Nanobody design against a Thermogladius DUF86 protein

The nanobody covered a helical surface of the DUF86 domain-containing protein from Thermogladius, where charged side chains surrounded exposed tryptophan, leucine and valine. Computation supplied every structure and the direction of every change in binding, and no experiment checked them.

Target sequence: MSSLSLEDMLTSLKKLVDDFEEIIDFAKGIRYASDRKLIKGFIQRLSNALDKTSWLLEEYGKATTGDPLMLKYIQTYHAYLTMVTIPYLKDLLYEALFELEKKGFREECDDLRVLRDRISLFLKASVEV

Starting nanobody: QVQLQESGGGLVQPGGSLRLSCAASGSSVPLNTMGWYRQDPGKGRELVALISLSGNPQYAGSVKGRFTISRDNAKNTVYLEMSSLKPEDTAVYYCNALLVRNYDDYTHFWGQGTQVTVSS

Predicted complex (target, then binder):
């Protein structure tokens, strides 16, 4: 049984998409980073967004009834997040890891690999219906 | 507040088994995603396994087939059954849990860790 109203779910999905758009912009530049603080800041922002993603996808799986128009918007944001936004971010992480390993950011790359693995497990789970 | 307490670590021979437990206290509701991470001295932290509130487990490739994660939502407890242990599994194992109340109110909790050592 969902603990989140359709209105709160839609609002939360919109916020999450906005957060990921900012994270994607950050990710495009992270491979050029020379400051560990920038890389650690990116890691923290991505980790927070993935936590919220985990929560919202479980709530989305519980949604069963309500206003048809609101459900349509929720499904649209969910599809955009899971089929476009998050997969694109995974590709950007791959590029970033390739470059940052060369620069010797070993600890940061280990953390980024954890996040990449979370994304991969996460995408597999949402496909395995 | 929410506190995570790991137990079950120790010294074991290669091929041996261990069962880790992590009990959460201080929450009146089940926690969201729970999981296990590990960190070897001199190496980075590695995801081991995650389990969703609904009980769907996920594993890192290095432990798939050897480790089993499970949870008891009534006890707010997550378990990691480790078998066929290798020296490479030697690490401090950290329990992790997420509690989300809404988009702007969420907390990520960590245990203090339990040492697992695989050595002959």
């Amino acid at each position: 049984m969902s603990s989140l109203s359709l209105e709160d779910m839609l609002t939360s999905l919109k916020k999450l998409v906005d957060d990921f758009e900012e994270i994607i912009d950050f990710a495009k530049g992270i491979r050029y980073a020379s400051d560990r603080k920038l890389i650690k800041g990116f890691i923290q922002r991505l980790s927070n967004a993935l936590d919220k993603t985990s929560w919202l996808l479980e709530e989305y799986g519980k949604a069963t009834t309500g206003d048809p128009l609101m459900l349509k918007y929720i499904q649209t944001y969910h599809a955009y997040l899971t089929m476009v936004t998050i997969p694109y971010l995974k590709d950007l992480l791959y590029e970033a890891l390739f470059e940052l390993e060369k620069k010797g950011f070993r600890e940061e790359c280990d953390d980024l690999r954890v996040l990449r693995d979370r994304i991969s497990l996460f995408l597999k789970a949402s496909v395995e219906v | 507040q929410v506190q995570l307490q790991e137990s079950g670590g120790g010294l074991v021979q290669p091929g041996g088994s261990l069962r880790l437990s992590c009990a959460a206290s201080g929450s009146s509701v089940p926690l969201n995603t729970m999981g296990w991470y590990r960190q070897d001295p001199g190496k980075g932290r590695e995801l081991v396994a995650l389990i969703s509130l609904s009980g769907n487990p996920q594993y890192a490739g290095s432990v798939k087939g050897r480790f089993t994660i499970s949870r008891d939502n009534a006890k707010n407890t997550v378990y990691l059954e480790m078998s066929s242990l290798k020296p490479e599994d030697t690490a401090v194992y950290y329990c992790n849990a997420l509690l989300v109340r809404n988009y702007d109110d969420y907390t990520h909790f960590w245990g203090q860790g339990t040492q697992v050592t695989v050595s002959s």

Numbering ran sequentially along each chain, not by an antibody scheme. Residues below are the binder's unless marked as the target's. Each mutant was made from and compared with the current lead, initially the starting nanobody.

The first mutant combined N32->S, L50->I and D104->N. N32 had grazed target W55, L50 had grazed target R118, and D104 had formed a salt bridge with target K15. The set was predicted to destabilize the complex greatly, and no reliable binding mode emerged. Losing the charge pair may have contributed, but its effect was not isolated.

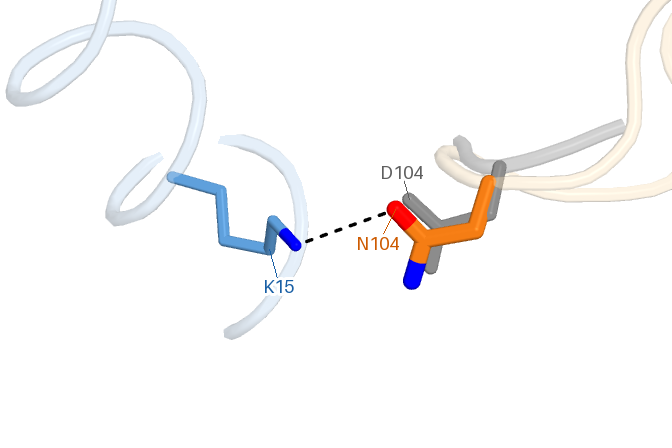
D104->N beside target K15, with the old side chain gray, the new one orange and the target residue blue. In every panel, a dashed line is a polar contact in that particular model; a bond that most other predictions lack is treated as absent in the text.

L98->I, Y103->E and Y106->W changed CDR3. L98 had rested on target D51 and Y106 on target N48 and K52, while Y103 had nestled among target S12, K15, L16, K52, W55 and L56, hydrogen-bonding to target D19. The result was computed to be highly unfavorable. The binder could not be placed with confidence, plausibly because glutamate put a charge where an aromatic ring had packed.

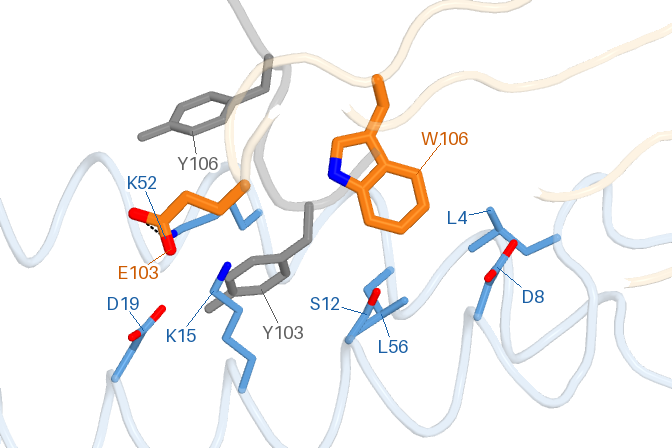
Y103->E and Y106->W, with target residues including S12, K15, D19 and K52.

S52->K, D104->S and Y106->K replaced a serine near target E58, the partner of target K15, and a tyrosine hydrogen-bonded to target N48. Strong destabilization was predicted. No dependable pose was found; the added positive charge may have been repelled by target K15 and K52.

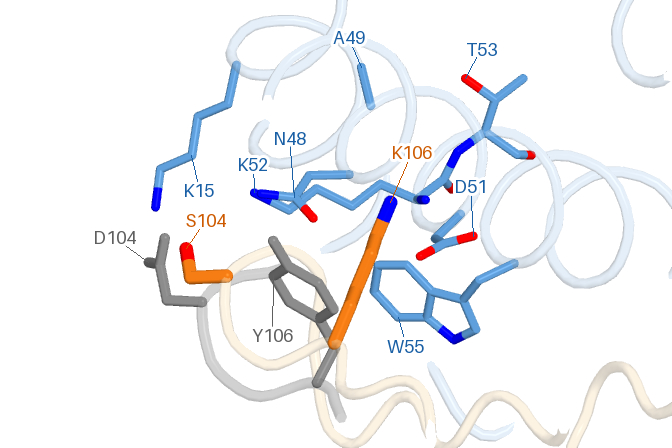
Y106->K and D104->S overlaid on the earlier pose, near target K15, N48, D51 and K52.

Next came L53->T, N102->D and Y106->S. The L53 backbone had hydrogen-bonded to target E58, N102 had brushed target W55, and Y106 had lain against target N48 and K52. This mutant was predicted to stabilize the complex and became the current lead. T53 added a hydrogen bond to target E58, D102 and S106 made only light contact, and L47 gained packing on target D117 and L121. The new hydroxyl at 53 or the reduced bulk at 106 may have helped.

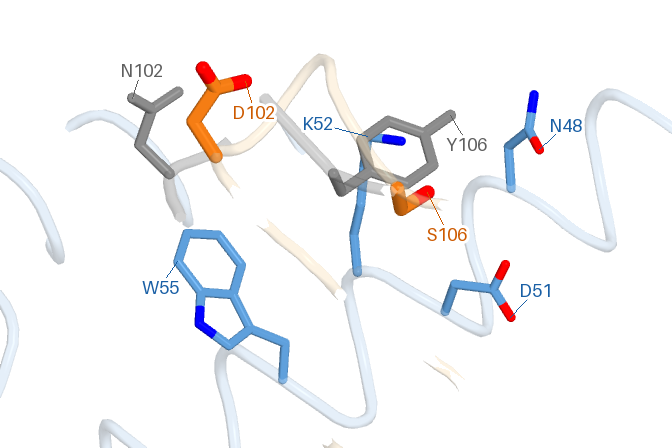
Y106->S and N102->D with target N48, D51, K52 and W55.

L50->H and S52->Y altered CDR2 residues that had skimmed target L121 and E58, respectively. The pair was computed to be unfavorable. Y52 lay against target E58, while H50 only brushed target R118 and L121. The rings may have been too bulky for this part of the interface.

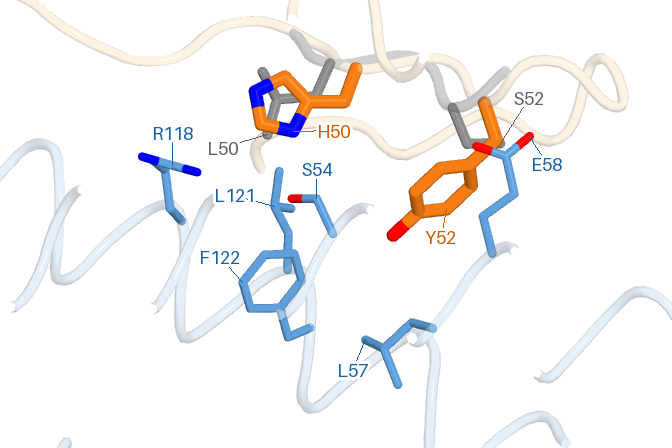
S52->Y and L50->H near target E58, R118 and L121.

Q58->I and V100->I changed a glutamine lying on target L121 and A125 and a valine on target W55. The mutations were computed to be favorable, and both were carried forward. The binder shifted, setting I58 against target D117, R118 and L121 and I100 against target K52 and W55, while K64 formed a salt bridge with target D117. Isoleucine probably suited the exposed target leucine better than a polar amide had.

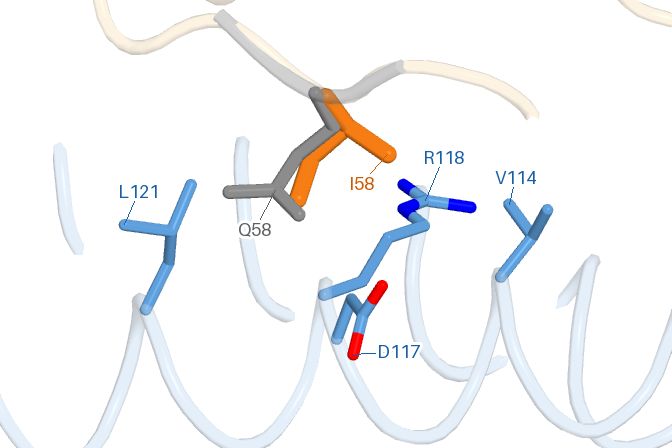
Q58->I with target V114, D117, R118 and L121, the earlier binder overlaid on the new pose.

L50->I was paired with D102->A. L50 had by now settled on target R118, and D102 had scarcely reached target W55. A large destabilization was predicted. In a shifted pose, A102 met target W55 and made a backbone hydrogen bond to target K52, but I50 held no lasting contact. Branching close to the backbone may have fitted position 50 poorly.

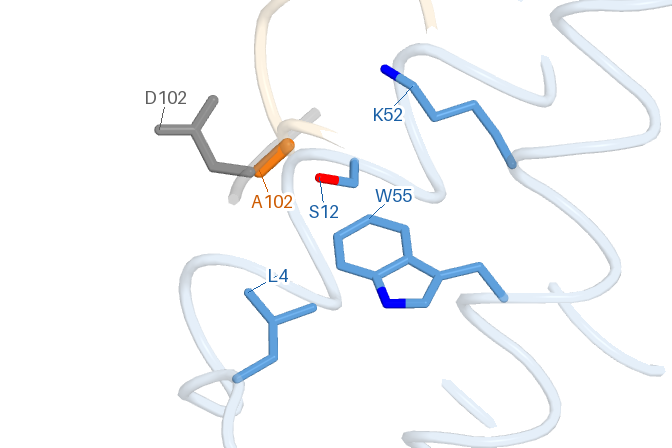
D102->A with target L4, S12, K52 and W55.

T53->L, N56->I, I100->V and D104->Y came together. T53 had grazed target E58, N56 had touched target L121, I100 had contacted target K52 and W55, and D104 had paired with target K15. Predicted to stabilize the complex, this mutant became the current lead. The binder moved, placing L53 on target E58, I56 on target K124, A125 and E128, V100 on target W55 and Y104 on target K52. Framework Y37 also hydrogen-bonded to target D117. Nonpolar packing along the stems of charged side chains may have outweighed the lost salt bridge, which was dispensable here.

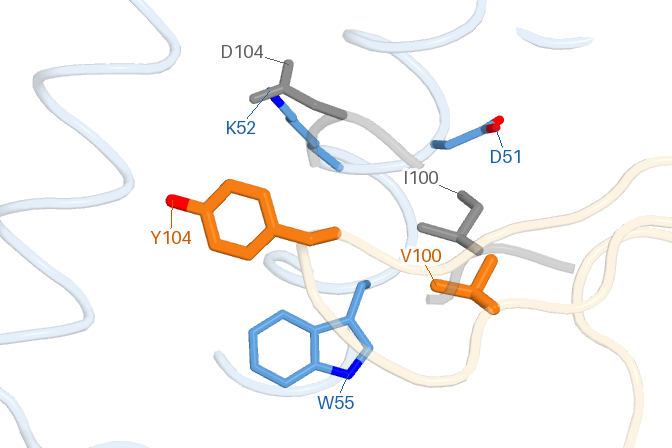
I100->V and D104->Y with target D51, K52 and W55, the earlier binder overlaid on the new pose.

S52->M and L53->I replaced neighbors resting on target L121 and E58, respectively. The change was computed to be unfavorable. M52 reached target E58, L121 and A125, and I53 stayed on target E58, but Y37 and L50 lost their hold on target D117. The longer methionine may have displaced these nearby contacts.

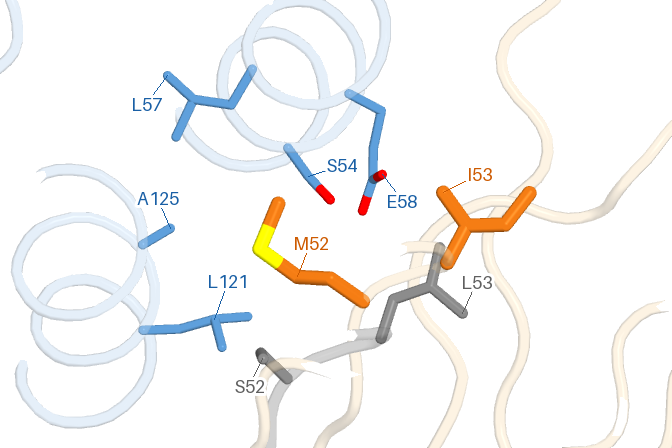
S52->M and L53->I near target E58, L121 and A125.

Another mutant carried T33->Q, I58->Q and V100->I. T33 had touched target L121, I58 target L121 and K124, and V100 target W55. Together the mutations were predicted to destabilize the complex. Q33 hydrogen-bonded to target S54 and Q58 to the backbone of target L121, while I100 stayed on target W55. The new polar bonds apparently did not repay a shift that broke contacts with target D117.

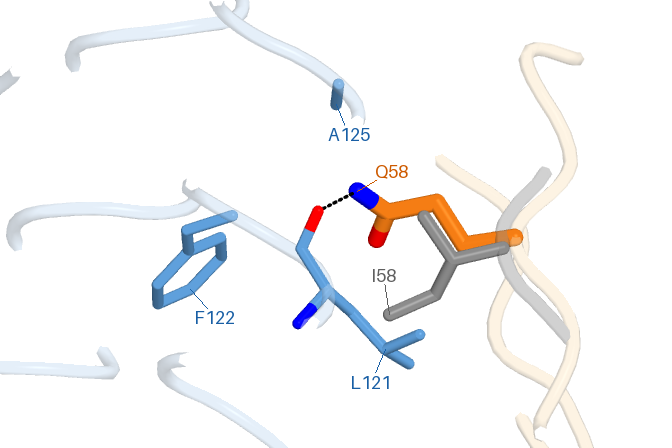
I58->Q with target L121, F122 and A125, the earlier binder overlaid on the new pose.

N32->Y, S52->Y, L98->P and D102->Y spanned all three loops. N32 and L98 had lain loosely near target S54, with S52 against target L121 and D102 against target W55. The computed effect was severely unfavorable, and no trustworthy pose remained. Proline may have distorted the base of CDR3, or the added rings may have crowded the interface.

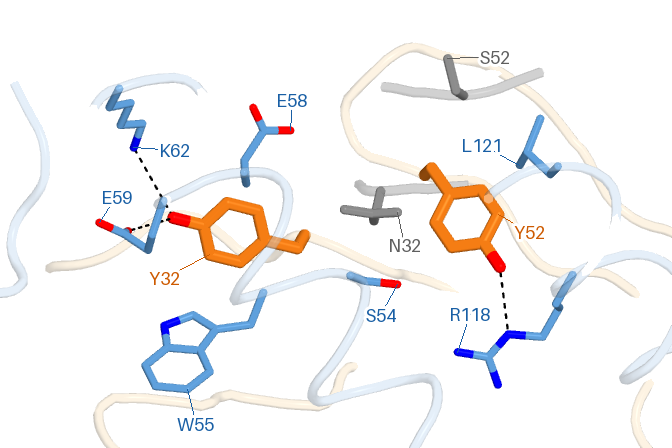
N32->Y and S52->Y near target S54, W55, E58 and L121.

I51->V, S52->T, Y103->F and Y104->F followed. I51 had grazed target L121, S52 had pressed on it, Y103 had sat on target S12, K52 and W55, and Y104 on target K52. The mutant was predicted to destabilize the complex strongly. V51, T52 and F103 kept their predecessors' partners, whereas F104 had no persistent contact. That loss may have mattered, but the contacts hardly explained so large an effect.

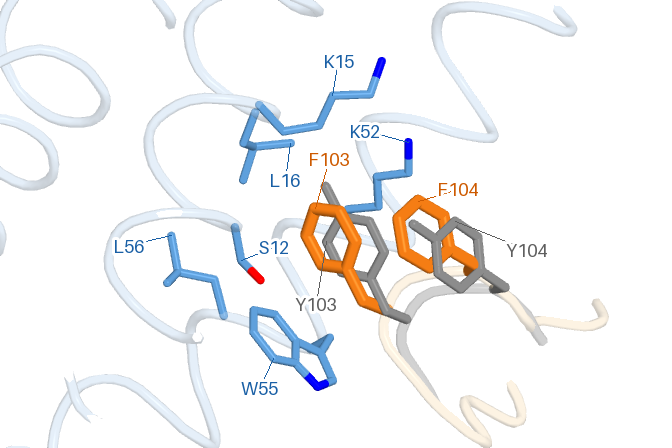
Y103->F and Y104->F near target S12, K15, K52 and W55.

L50->R, I56->M and Y103->L altered the leucine on target D117, the isoleucine on target K124, A125 and E128, and the tyrosine on target S12, K52 and W55. This was computed to be very unfavorable. The binder's placement became uncertain, perhaps because arginine was repelled by target R118 or leucine could not replace a flat ring.

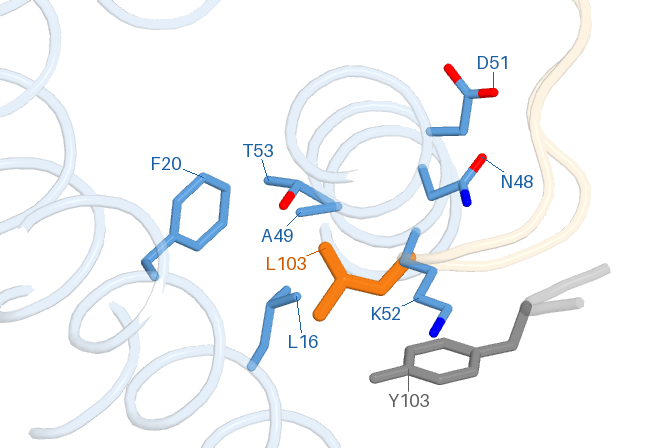
Y103->L overlaid on the earlier pose, near target L16, F20, N48 and K52.

I56->W and S106->I enlarged the residue lying on target K124, A125 and E128 and a serine now hydrogen-bonded to target D51. The complex was predicted to be much less stable. With the binder repositioned, W56 lay on target L121 and I106 on target K52, and Y37 lost target V114 and D117. Tryptophan probably could not fit the isoleucine's site, and I106 had no hydroxyl to offer target D51.

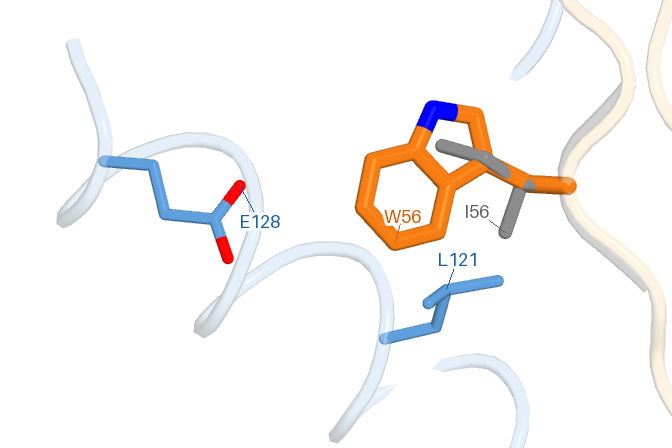
I56->W with target L121 and E128, the earlier binder overlaid on the new pose.

L98->I, Y104->R and S106->M lay within CDR3. L98 had skimmed target D51, S54 and R118, Y104 had leaned on target K52, and S106 had bonded to target D51. The combination was computed to be strongly unfavorable and yielded no credible pose. Charge repulsion from target K52 and loss of the serine hydroxyl were plausible causes.

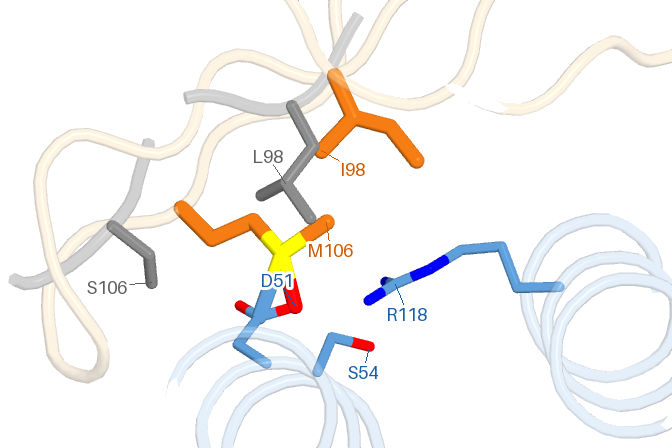
S106->M and L98->I with target D51, S54 and R118.

V100->Y and Y103->F changed residues that had both rested on target W55. The prediction was a major destabilization. Both kept that contact, and Y100 also reached target D51 and S54, while F103 added target L56. The contacts left the result unexplained, though crowding at 100 or the missing hydroxyl at 103 could have contributed.

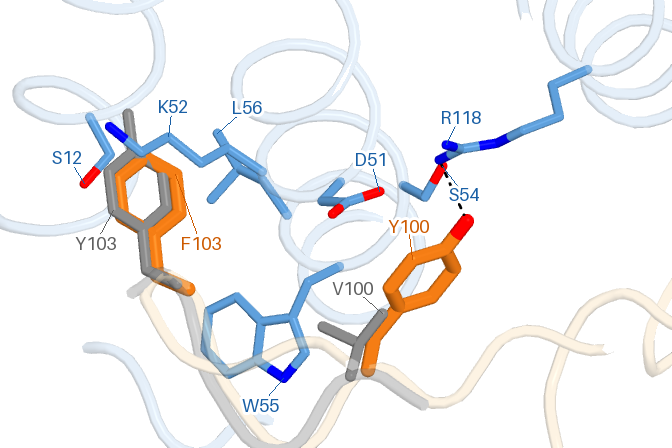
Y103->F and V100->Y near target D51, K52, S54 and W55.

I58->Q and S106->F replaced the isoleucine on target L121 and K124 and the serine on target D51. The pair was computed to be far less favorable than the current lead. In an altered pose, Q58 kept only target L121, and F106 covered target D51, K52 and W55 without the hydrogen bond. Broader packing at 106 apparently could not offset those losses.

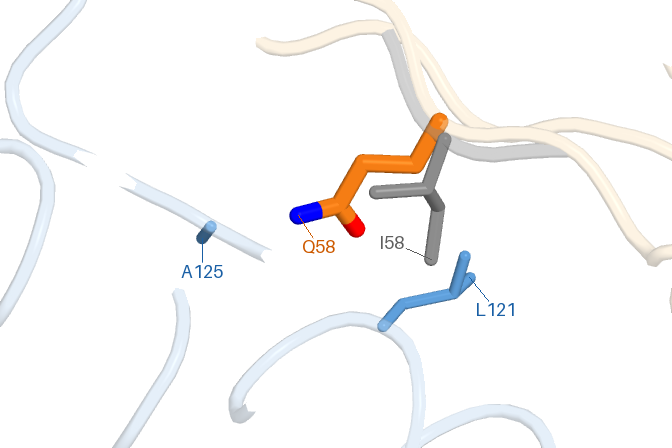
I58->Q with target L121 and A125, the earlier binder overlaid on the new pose.

I56->N and I58->Q restored the starting amides where isoleucines had covered target L121, K124, A125 and E128. This was predicted to destabilize the complex greatly. The binder shifted, N56 made no sustained contact, and Q58 retained only target L121. With nothing else mutated, this pointed to nonpolar packing by the pair as important, without separating their shares.

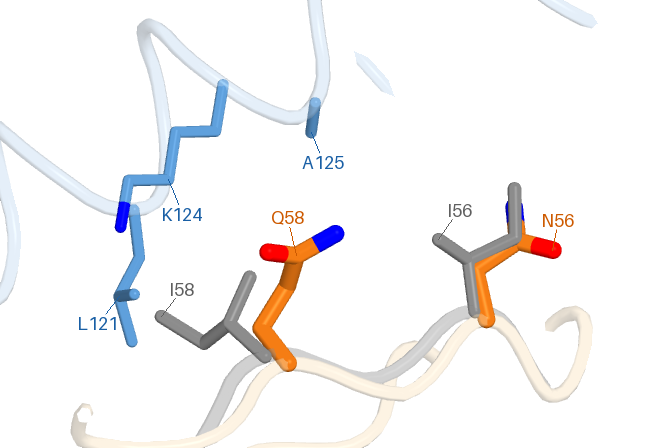
I58->Q and I56->N with target L121, K124 and A125, the earlier binder overlaid on the new pose.

The best design overall was the eighth mutant, computed to be far more favorable than the start. It retained N56->I, Q58->I, N102->D, D104->Y and Y106->S, while positions 53 and 100 had returned to their original residues.

Final nanobody: QVQLQESGGGLVQPGGSLRLSCAASGSSVPLNTMGWYRQDPGKGRELVALISLSGIPIYAGSVKGRFTISRDNAKNTVYLEMSSLKPEDTAVYYCNALLVRDYYDSTHFWGQGTQVTVSS

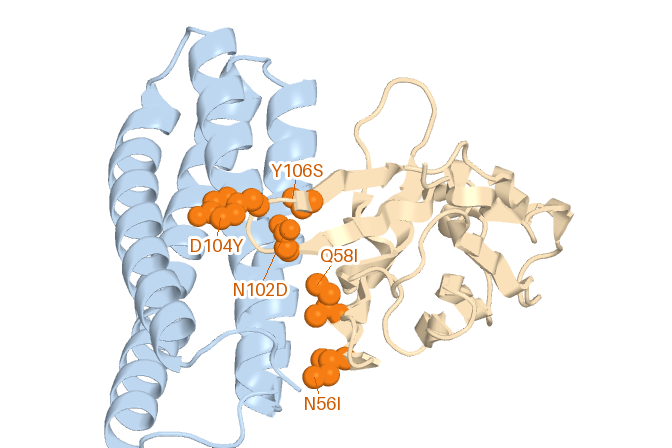
The whole final complex, with the target pale blue, the binder pale orange and side chains that differ from the start as orange spheres.

The predictions favored a binder that covered two nonpolar patches and their charged rims. Along target L121 to E128, they preferred medium-sized aliphatic side chains, I56 and I58, beside L50 and a small S52. Around target W55 and K52, they favored a compact aliphatic residue at 100 and tyrosines at 103 and 104. Hydrogen bonds from S106 and H108 to target D51, and from Y37 to target D117, accompanied this packing, while framework Y37 and W110 covered target V114.

The predictions disfavored amides at 56 and 58, tryptophan at 56, larger residues at 52 or 106, an aromatic ring at 100, and every replacement tried for L50, L98 or Y103. Because all mutants carried several mutations, these preferences were inferred from combinations, with the firmest support for the isoleucine pair.